# Designing a Binder for a DUF721 Domain-Containing Protein

The target is a DUF721 domain-containing protein from a Deltaproteobacteria bacterium.

Target sequence: MSEAEIREYAKAKAFHPQTVARWLAWEQPDRDALYRLALPLKIGENHLRDLMDWLEEISLRDGVQVRQILGNGAVSDVESDPRLGRADKLKRIKDQVRRLRFPRLAQTEDSIRARIQELKLQPEIRLTVPAGLEGGRLRIEFDAASQDELQRLIAKLADATGEEAVREIFGMLAGRTPEHK

Starting binder, 74 residues: EKTVFEIMFEKLKEAEEKVEKAKENGEKISSEIREDFVELIDLVDIFGSYKLSREERLELLKEQREIFEEIASQ

Here is the predicted structure of the unmutated complex.
């Protein structure tokens, strides 16, 4: 029953045949659970492949079934929230599944964000790191409308570079685990 | 010169060998080996998620579960 529905959904969205074959290879309750998520959110192939990767990996790691992961309150509460638009639901669900797959990465990203907040450079100076911390680089951006503003922002940033939070950020980017004490 | 990821992956392989040796000898996996292995898996997860092929990720996750189950059975 669900096989025909999945094939129709994939055909309508022009999925690559390998993606369809991968989805249909799941046990029926699991492929049905993903279909019930995908249909109302109109999930495209790239997002679906990300979810499939993470869900399969969590399932293998933890010995749980995909339908159990999708039934988790962190996912199902977002799915059922009538206040959220479709794109917002998809974004939040992908984020929740990604955090379940990569809990240590998520913890480190959260710690870096907290250290950036401690520098109190926002909103004038924005510090960001790449998704997944790939490359280990800190991006620093600001706009200046005058020479005086430029000089002030450079001085503000220069003062901040001596803070322990900066050393901690680069430590985490280099592979040190977050320290809480 | 080796990257942080390469160093962590080498250390993970050393920990895997210690676990396998303990199993071959019928020995318990020591708490030190368990803690090292779990920590190394976590660190490889941070830095290896975009550098490992899907096949490599799946094998690592399978090994993680097998060791967790072995520890729980001790």
């Amino acid at each position: 029953m669900s096989e025909a529905e999945i094939r129709e959904y994939a055909k309508a969205k022009a999925f690559h045949p390998q993606t369809v074959a991968r989805w249909l290879a799941w046990e029926q309750p699991d492929r049905d659970a993903l279909y019930r998520l995908a249909l109302p959110l109109k999930i495209g192939e790239n997002h679906l492949r990300d979810l499939m990767d993470w869900l399969e990996e969590i399932s293998l790691r933890d010995g749980v079934q995909v339908r159990q992961i999708l039934g988790n309150g962190a996912v199902s509460d977002v799915e059922s929230d009538p206040r959220l638009g479709r794109a917002d639901k998809l974004k939040r669900i992908k984020d929740q599944v990604r955090r379940l797959r990569f809990p240590r990465l998520a913890q480190t990203e959260d710690s870096i964000r907290a250290r950036i907040q401690e520098l109190k450079l926002q909103p004038e100076i924005r510090l960001t790191v790449p998704a997944g911390l790939e490359g280990g680089r800190l991006r620093i951006e600001f706009d200046a409308a005058s020479q005086d503003e430029l000089q002030r922002l450079i001085a503000k940033l220069a003062d901040a570079t001596g803070e322990e939070a900066v050393r901690e950020i680069f430590g985490m980017l280099a592979g040190r685990t977050p320290e809480h004490k | 010169e080796k990257t942080v990821f390469e160093i962590m992956f080498e250390k993970l392989k050393e920990a895997e060998e210690k676990v396998e040796k303990a199993k071959e000898n019928g020995e318990k996996i020591s708490s030190e080996i368990r803690e090292d292995f779990v920590e190394l898996i976590d660190l490889v997860d941070i830095f290896g998620s975009y550098k490992l092929s899907r096949e490599e990720r799946l094998e690592l996750l399978k090994e993680q579960r097998e060791i967790f189950e072995e520890i729980a059975s001790q």

Every structure and every binding effect described here was computed, not measured in a laboratory. All mutations are in the binder.

## Helix 2 and the target's Arg101–Leu105 stretch

The first variant paired Phe47Gln, on helix 2, with Lys62Glu, on helix 3. Its predicted affinity for the target was similar to that of the parent, the starting design. Phe47 had rested against the target's Gly175, and Gln47 only grazed it. Residue 62 stayed against the target's Leu60 despite its reversed charge. Binder Asp45 also gained a hydrogen bond to the backbone of target Leu105, which may have offset the weaker contact at Gly175. The parent stayed in place.

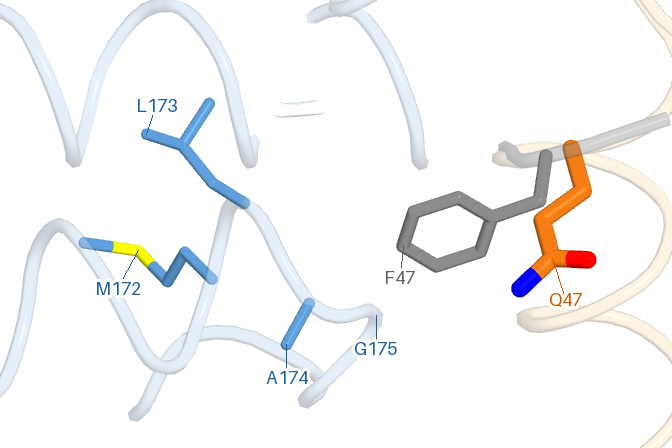
Phe47Gln beside the target's Ala174 and Gly175, with the old side chain in gray, the new one in orange and the target's residues in blue. Each close-up shows one of several predicted models, with close polar atoms joined by dashes; the text counts only contacts that most of the models share.

Next came Asp45Tyr with Ile46Asp, neighbors on helix 2. Owing to this pair, the complex was predicted to weaken greatly. In the parent, Asp45 formed a salt bridge with the target's Arg101 and touched Phe102, while Ile46 lay against Arg104 and Leu105. The model could not place either new side chain with confidence. The swap took a negative charge away from Arg101 and put one where a greasy side chain had been, and either change could plausibly hurt. The pair alone can't say which mattered more, and the parent was kept.

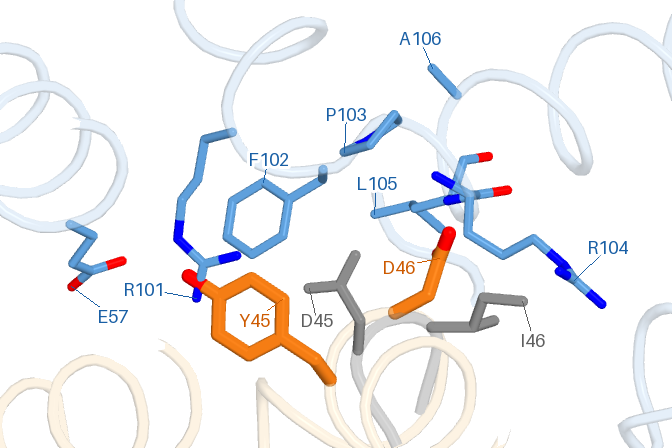
Asp45Tyr and Ile46Asp, laid onto the earlier design's pose, near the target's Arg101, Phe102, Arg104 and Leu105.

Asp45Leu then changed position 45 by itself. Our model estimated that this mutation greatly diminished binding. Asp45 had the same partners as before, Arg101 and Phe102, and Leu45 had no reliable placement. Leucine carries no charge, so it could not replace the salt bridge to Arg101, which is the likeliest reason for the drop. The parent was unchanged.

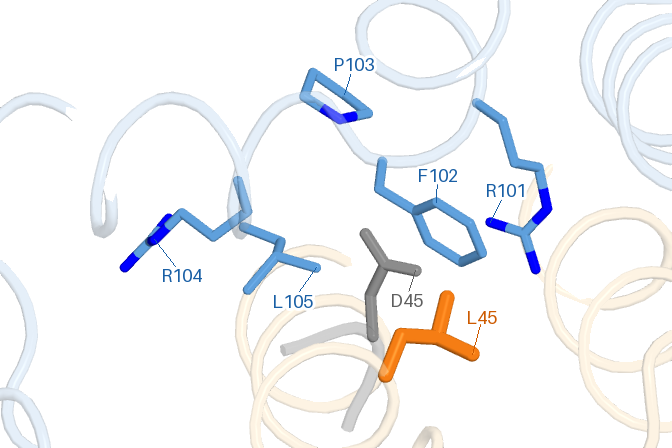
Asp45Leu, laid onto the earlier design's pose, near the target's Arg101, Phe102 and Leu105.

The following variant combined Asp42Thr, on helix 2, with Gln64Glu, on helix 3. Its predicted affinity was higher than the parent's, by a clear margin. Asp42 had paired its charge with the target's Arg104. Thr42 stayed against Arg104 and gave it a hydrogen bond instead. Gln64 had only skimmed target Arg61, and Glu64 made no lasting contact.

Other contacts shifted too. Binder Ile41 now touched Arg104, Asp45 hydrogen-bonded to the backbone of Leu105, and Arg57 packed against target Glu57. In exchange, Ile46 left Arg104, and Arg54 lost its packing on Asp53 and its salt bridge with Glu57. The smaller threonine may have let neighboring residues settle differently, but the credit can't be divided between the two mutations. This variant became the new parent.

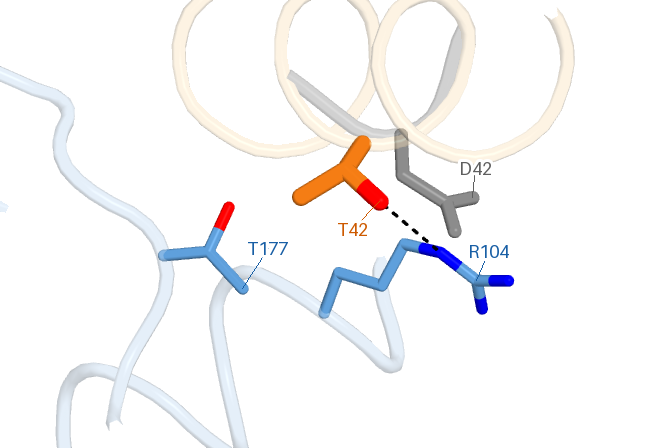
Asp42Thr beside the target's Arg104 and Thr177.

## Helix 3 and the target's acidic residues

Arg57Lys tested a helix 3 residue that packed against the target's Glu57 and formed a salt bridge with it, despite the like charge of Arg101 nearby. Owing to this mutation, the complex was predicted to weaken clearly, though not drastically. Lys57 could not be placed with confidence. Both side chains are positive, so charge alone does not account for the loss. Arginine's larger head group, which can form more hydrogen bonds, may matter here. The parent was retained.

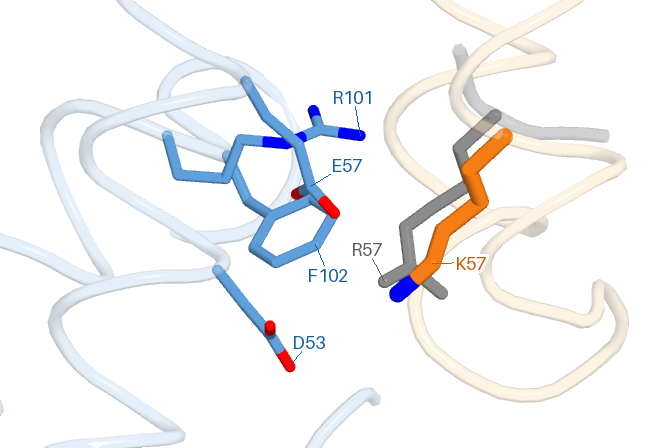
Arg57Lys near the target's Asp53, Glu57, Arg101 and Phe102.

Lys11Glu, on helix 1, was then made together with Arg54Pro, near the start of helix 3. Our model estimated that the two greatly diminished binding. Lys11 had no steady contact with the target. Arg54 formed salt bridges with the target's Asp53 and Glu56, even with the positive Arg22 close by. Neither replacement had a dependable position. Proline has no charge to offer those acids, a probable part of the problem, though Lys11Glu may have contributed. The parent held.

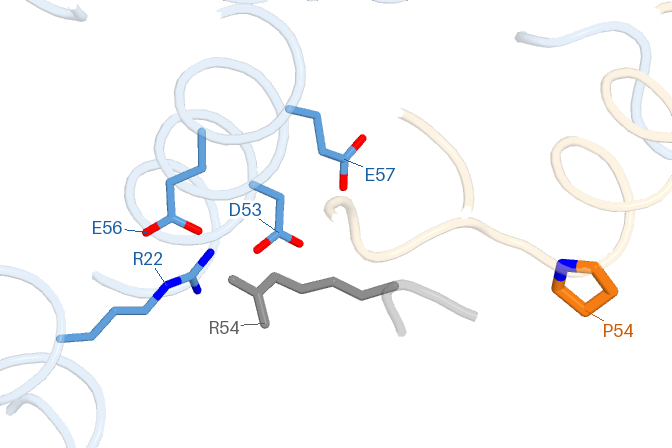
Arg54Pro, laid onto the earlier design's pose, near the target's Arg22, Asp53 and Glu56.

Arg65Gly removed a long, charged side chain further along helix 3. Predicted affinity was much higher than the parent's. Arg65 had made a hydrogen bond to the backbone of the target's Leu60. Gly65 made no steady contact, and binder Lys62 also came away from Leu60. The variant therefore improved while losing visible contacts, and those contacts don't explain why. Since this was a single mutation, the predicted gain does belong to it. It became the new parent.

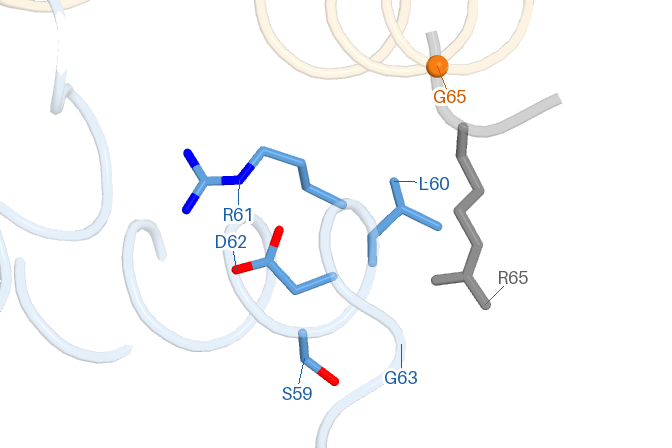
Arg65Gly beside the target's Leu60 and Arg61.

Lys11Arg and Leu58His were introduced together, on helices 1 and 3. Owing to them, the complex was predicted to weaken greatly. Lys11 still had no target contact, and arginine kept its positive charge. Leu58 had only brushed the target's Glu57 and Leu60. Neither new side chain was placed reliably. Histidine is more polar than leucine, which may suit this spot poorly, but the pair does not separate the two effects. The parent stayed.

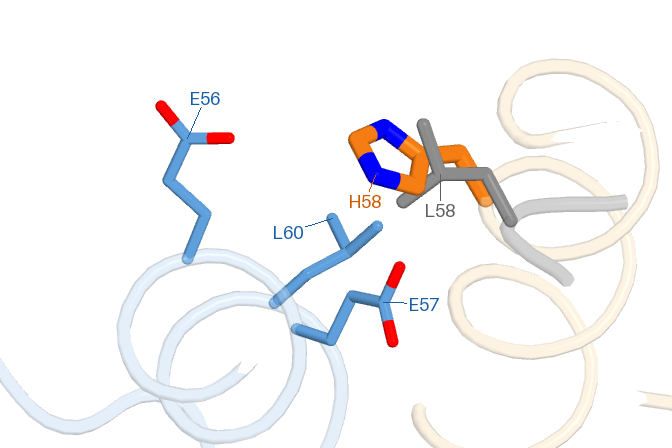
Leu58His near the target's Glu57 and Leu60.

## Helix 2 near Gly175, and the remote helix 1

Leu43Thr changed a helix 2 residue that rested on the target's Gly175. Our model estimated that it greatly diminished binding. Thr43 scarcely met Gly175, and binder Asp45 lost its packing on Leu105. Leu58 picked up a contact with target Glu57, evidently not enough to compensate. Threonine is smaller and more polar than leucine, so it probably offered less greasy surface here. The parent was not replaced.

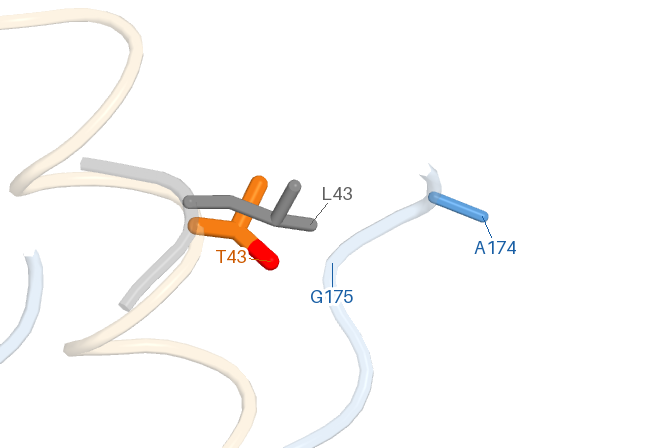
Leu43Thr beside the target's Ala174 and Gly175.

Val4Leu lay on helix 1, away from the target. Its predicted affinity was far lower than the parent's. Neither valine nor leucine made a steady target contact, and binder Lys62 even regained its packing on Leu60. The interface contacts do not explain the drop. One possibility is that the larger side chain disturbed the binder's own packing. The parent remained.

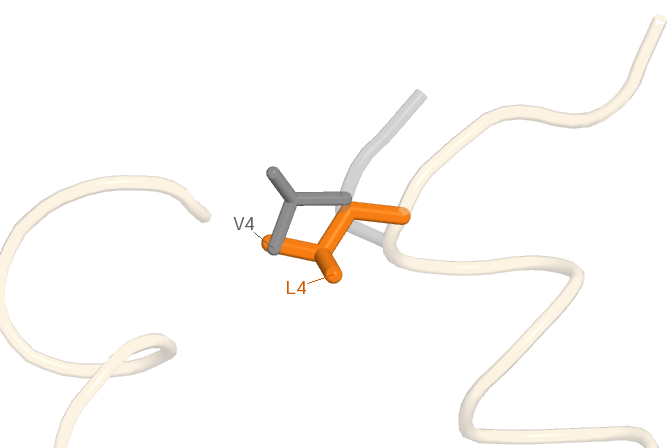
Val4Leu on helix 1, with no target residue close enough to be drawn.

Thr42Tyr and Ser49Phe put two aromatic side chains on helix 2. Owing to this pair, the complex was predicted to weaken greatly. Thr42 had touched the target's Arg104, and Tyr42 reached Arg104, Thr177 and Pro178. Ser49 had touched Phe102, and Phe49 spread over Arg98, Phe102, Leu105 and Gly132.

Those additions came with losses: Leu43 left Gly175, Asp45 left Leu105 and Ile46 left Leu133. The added bulk may have displaced these neighbors, though the two mutations can't be judged apart. The parent was kept.

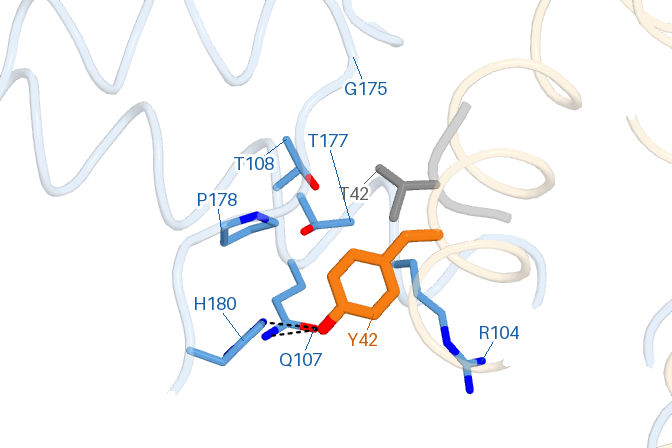
Thr42Tyr near the target's Arg104, Thr177 and Pro178.

Ile46Phe changed the residue that packed on the target's Leu133. Our model estimated that it greatly diminished binding, and Phe46 had no trustworthy position. Phenylalanine is as greasy as isoleucine but larger and flat, so hydrophobic character alone seems insufficient at this position. Size or shape probably counts too. The parent did not change.

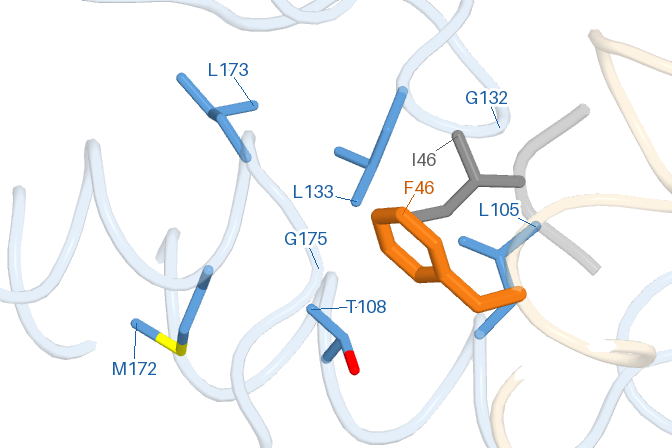
Ile46Phe near the target's Leu105, Gly132 and Leu133.

Ile46Ala was next, combined with Tyr50Arg in the loop after helix 2. Predicted affinity was far lower than the parent's. Ile46 had packed on Leu133 and Tyr50 on Glu134, and both replacements lacked a confident placement. Alanine is probably too small to fill isoleucine's place. Arginine might have been expected to pair with Glu134, but no such contact could be relied on. How much each mutation cost is unknown. The parent carried on.

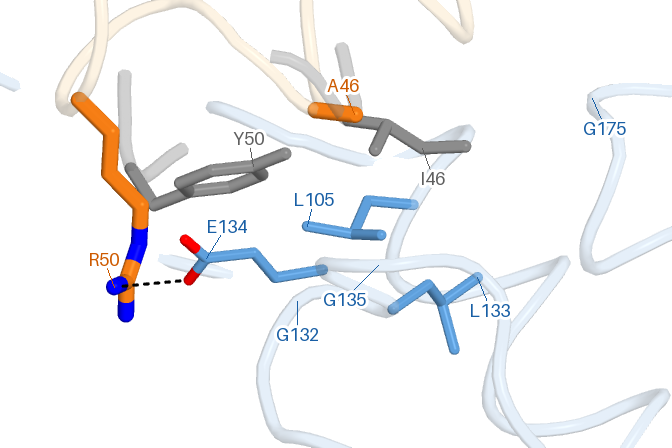
Ile46Ala and Tyr50Arg near the target's Leu133 and Glu134.

## The middle of helix 3, and the start of helix 2

Arg57Ala and Leu61Gln altered two helix 3 residues at once. Owing to them, the complex was predicted to weaken greatly, with the binder sitting in a different pose. Arg57 had formed salt bridges with the target's Asp53 and Glu57 and packed on Glu57 and Phe102. Leu61 had covered Glu57, Arg61 and Arg101. Neither replacement kept a steady contact. Alanine can't supply arginine's charge, a likely contributor, but the share due to Leu61Gln is unclear. The parent stood.

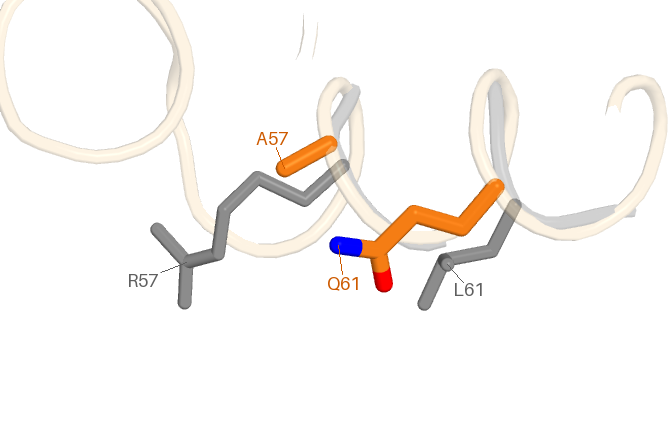
Arg57Ala and Leu61Gln, with the old binder laid onto the new pose and no target residue close enough to be drawn.

Leu58His was then made without any change at position 11. Our model estimated that it greatly diminished binding. As before, Leu58 merely brushed Glu57 and Leu60, and His58 could not be placed confidently. Histidine was therefore enough to cause a large predicted loss by itself. Such light contacts hardly explain its size, although histidine's polarity may be part of it. The parent was unaltered.

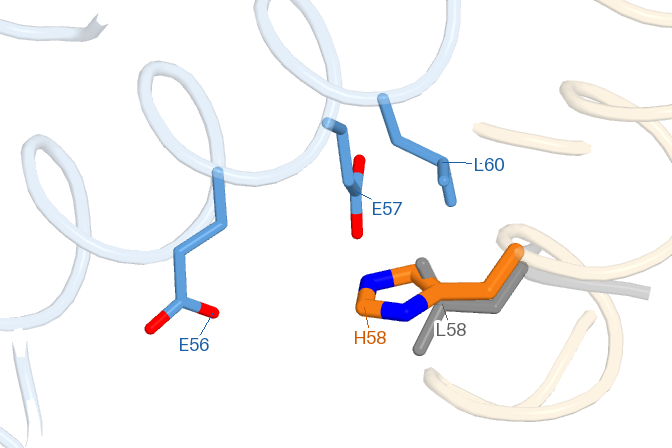
Leu58His, made alone, near the target's Glu57 and Leu60.

Val38Ile enlarged a side chain on helix 2. Its predicted affinity was similar to the parent's. Val38 had touched the target's Thr177, and Ile38 touched both Thr177 and Arg104. The extra contact brought no predicted benefit, so the parent kept its valine.

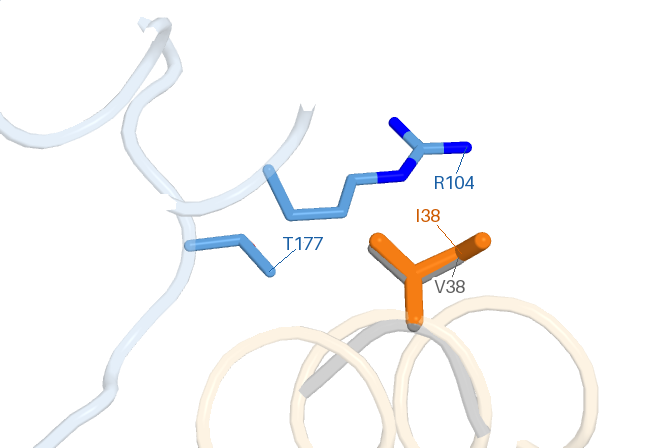
Val38Ile beside the target's Arg104 and Thr177.

## The whole interface

The best design was the Arg65Gly variant, which also carried Asp42Thr and Gln64Glu. It was predicted to bind far better than the starting binder.

Final binder: EKTVFEIMFEKLKEAEEKVEKAKENGEKISSEIREDFVELITLVDIFGSYKLSREERLELLKEEGEIFEEIASQ

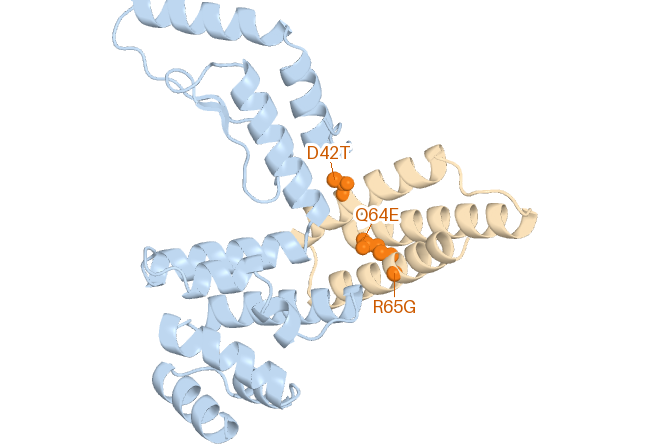
The whole final complex, with the target in pale blue, the binder in pale orange and the side chains that differ from the start as orange spheres.

## What this target wants from a binder

The predictions favor an acid at binder position 45, facing the target's Arg101–Leu105 stretch; neither tyrosine nor leucine served there. They favor isoleucine at 46, where aspartate, phenylalanine and alanine all went with large losses, and leucine at 43 against Gly175. At 42, a small threonine looks suitable, while tyrosine is doubtful because it was tried only alongside Ser49Phe.

On helix 3, arginine at 57 suits the target's Asp53 and Glu57, and even lysine was a step down. Arginine at 54 probably helps in the same way, and a greasy Leu61 probably helps too, but each was changed only with a partner. Leu58 is best kept away from histidine, and glycine is favored over arginine at 65.

Positions 38 and 47 look more forgiving. Contact counting misleads here: removing Arg65 cost contacts yet improved the prediction, while the bulky aromatics at 42 and 49 added contacts and came out far worse. Val4 shows that residues far from the target deserve care as well.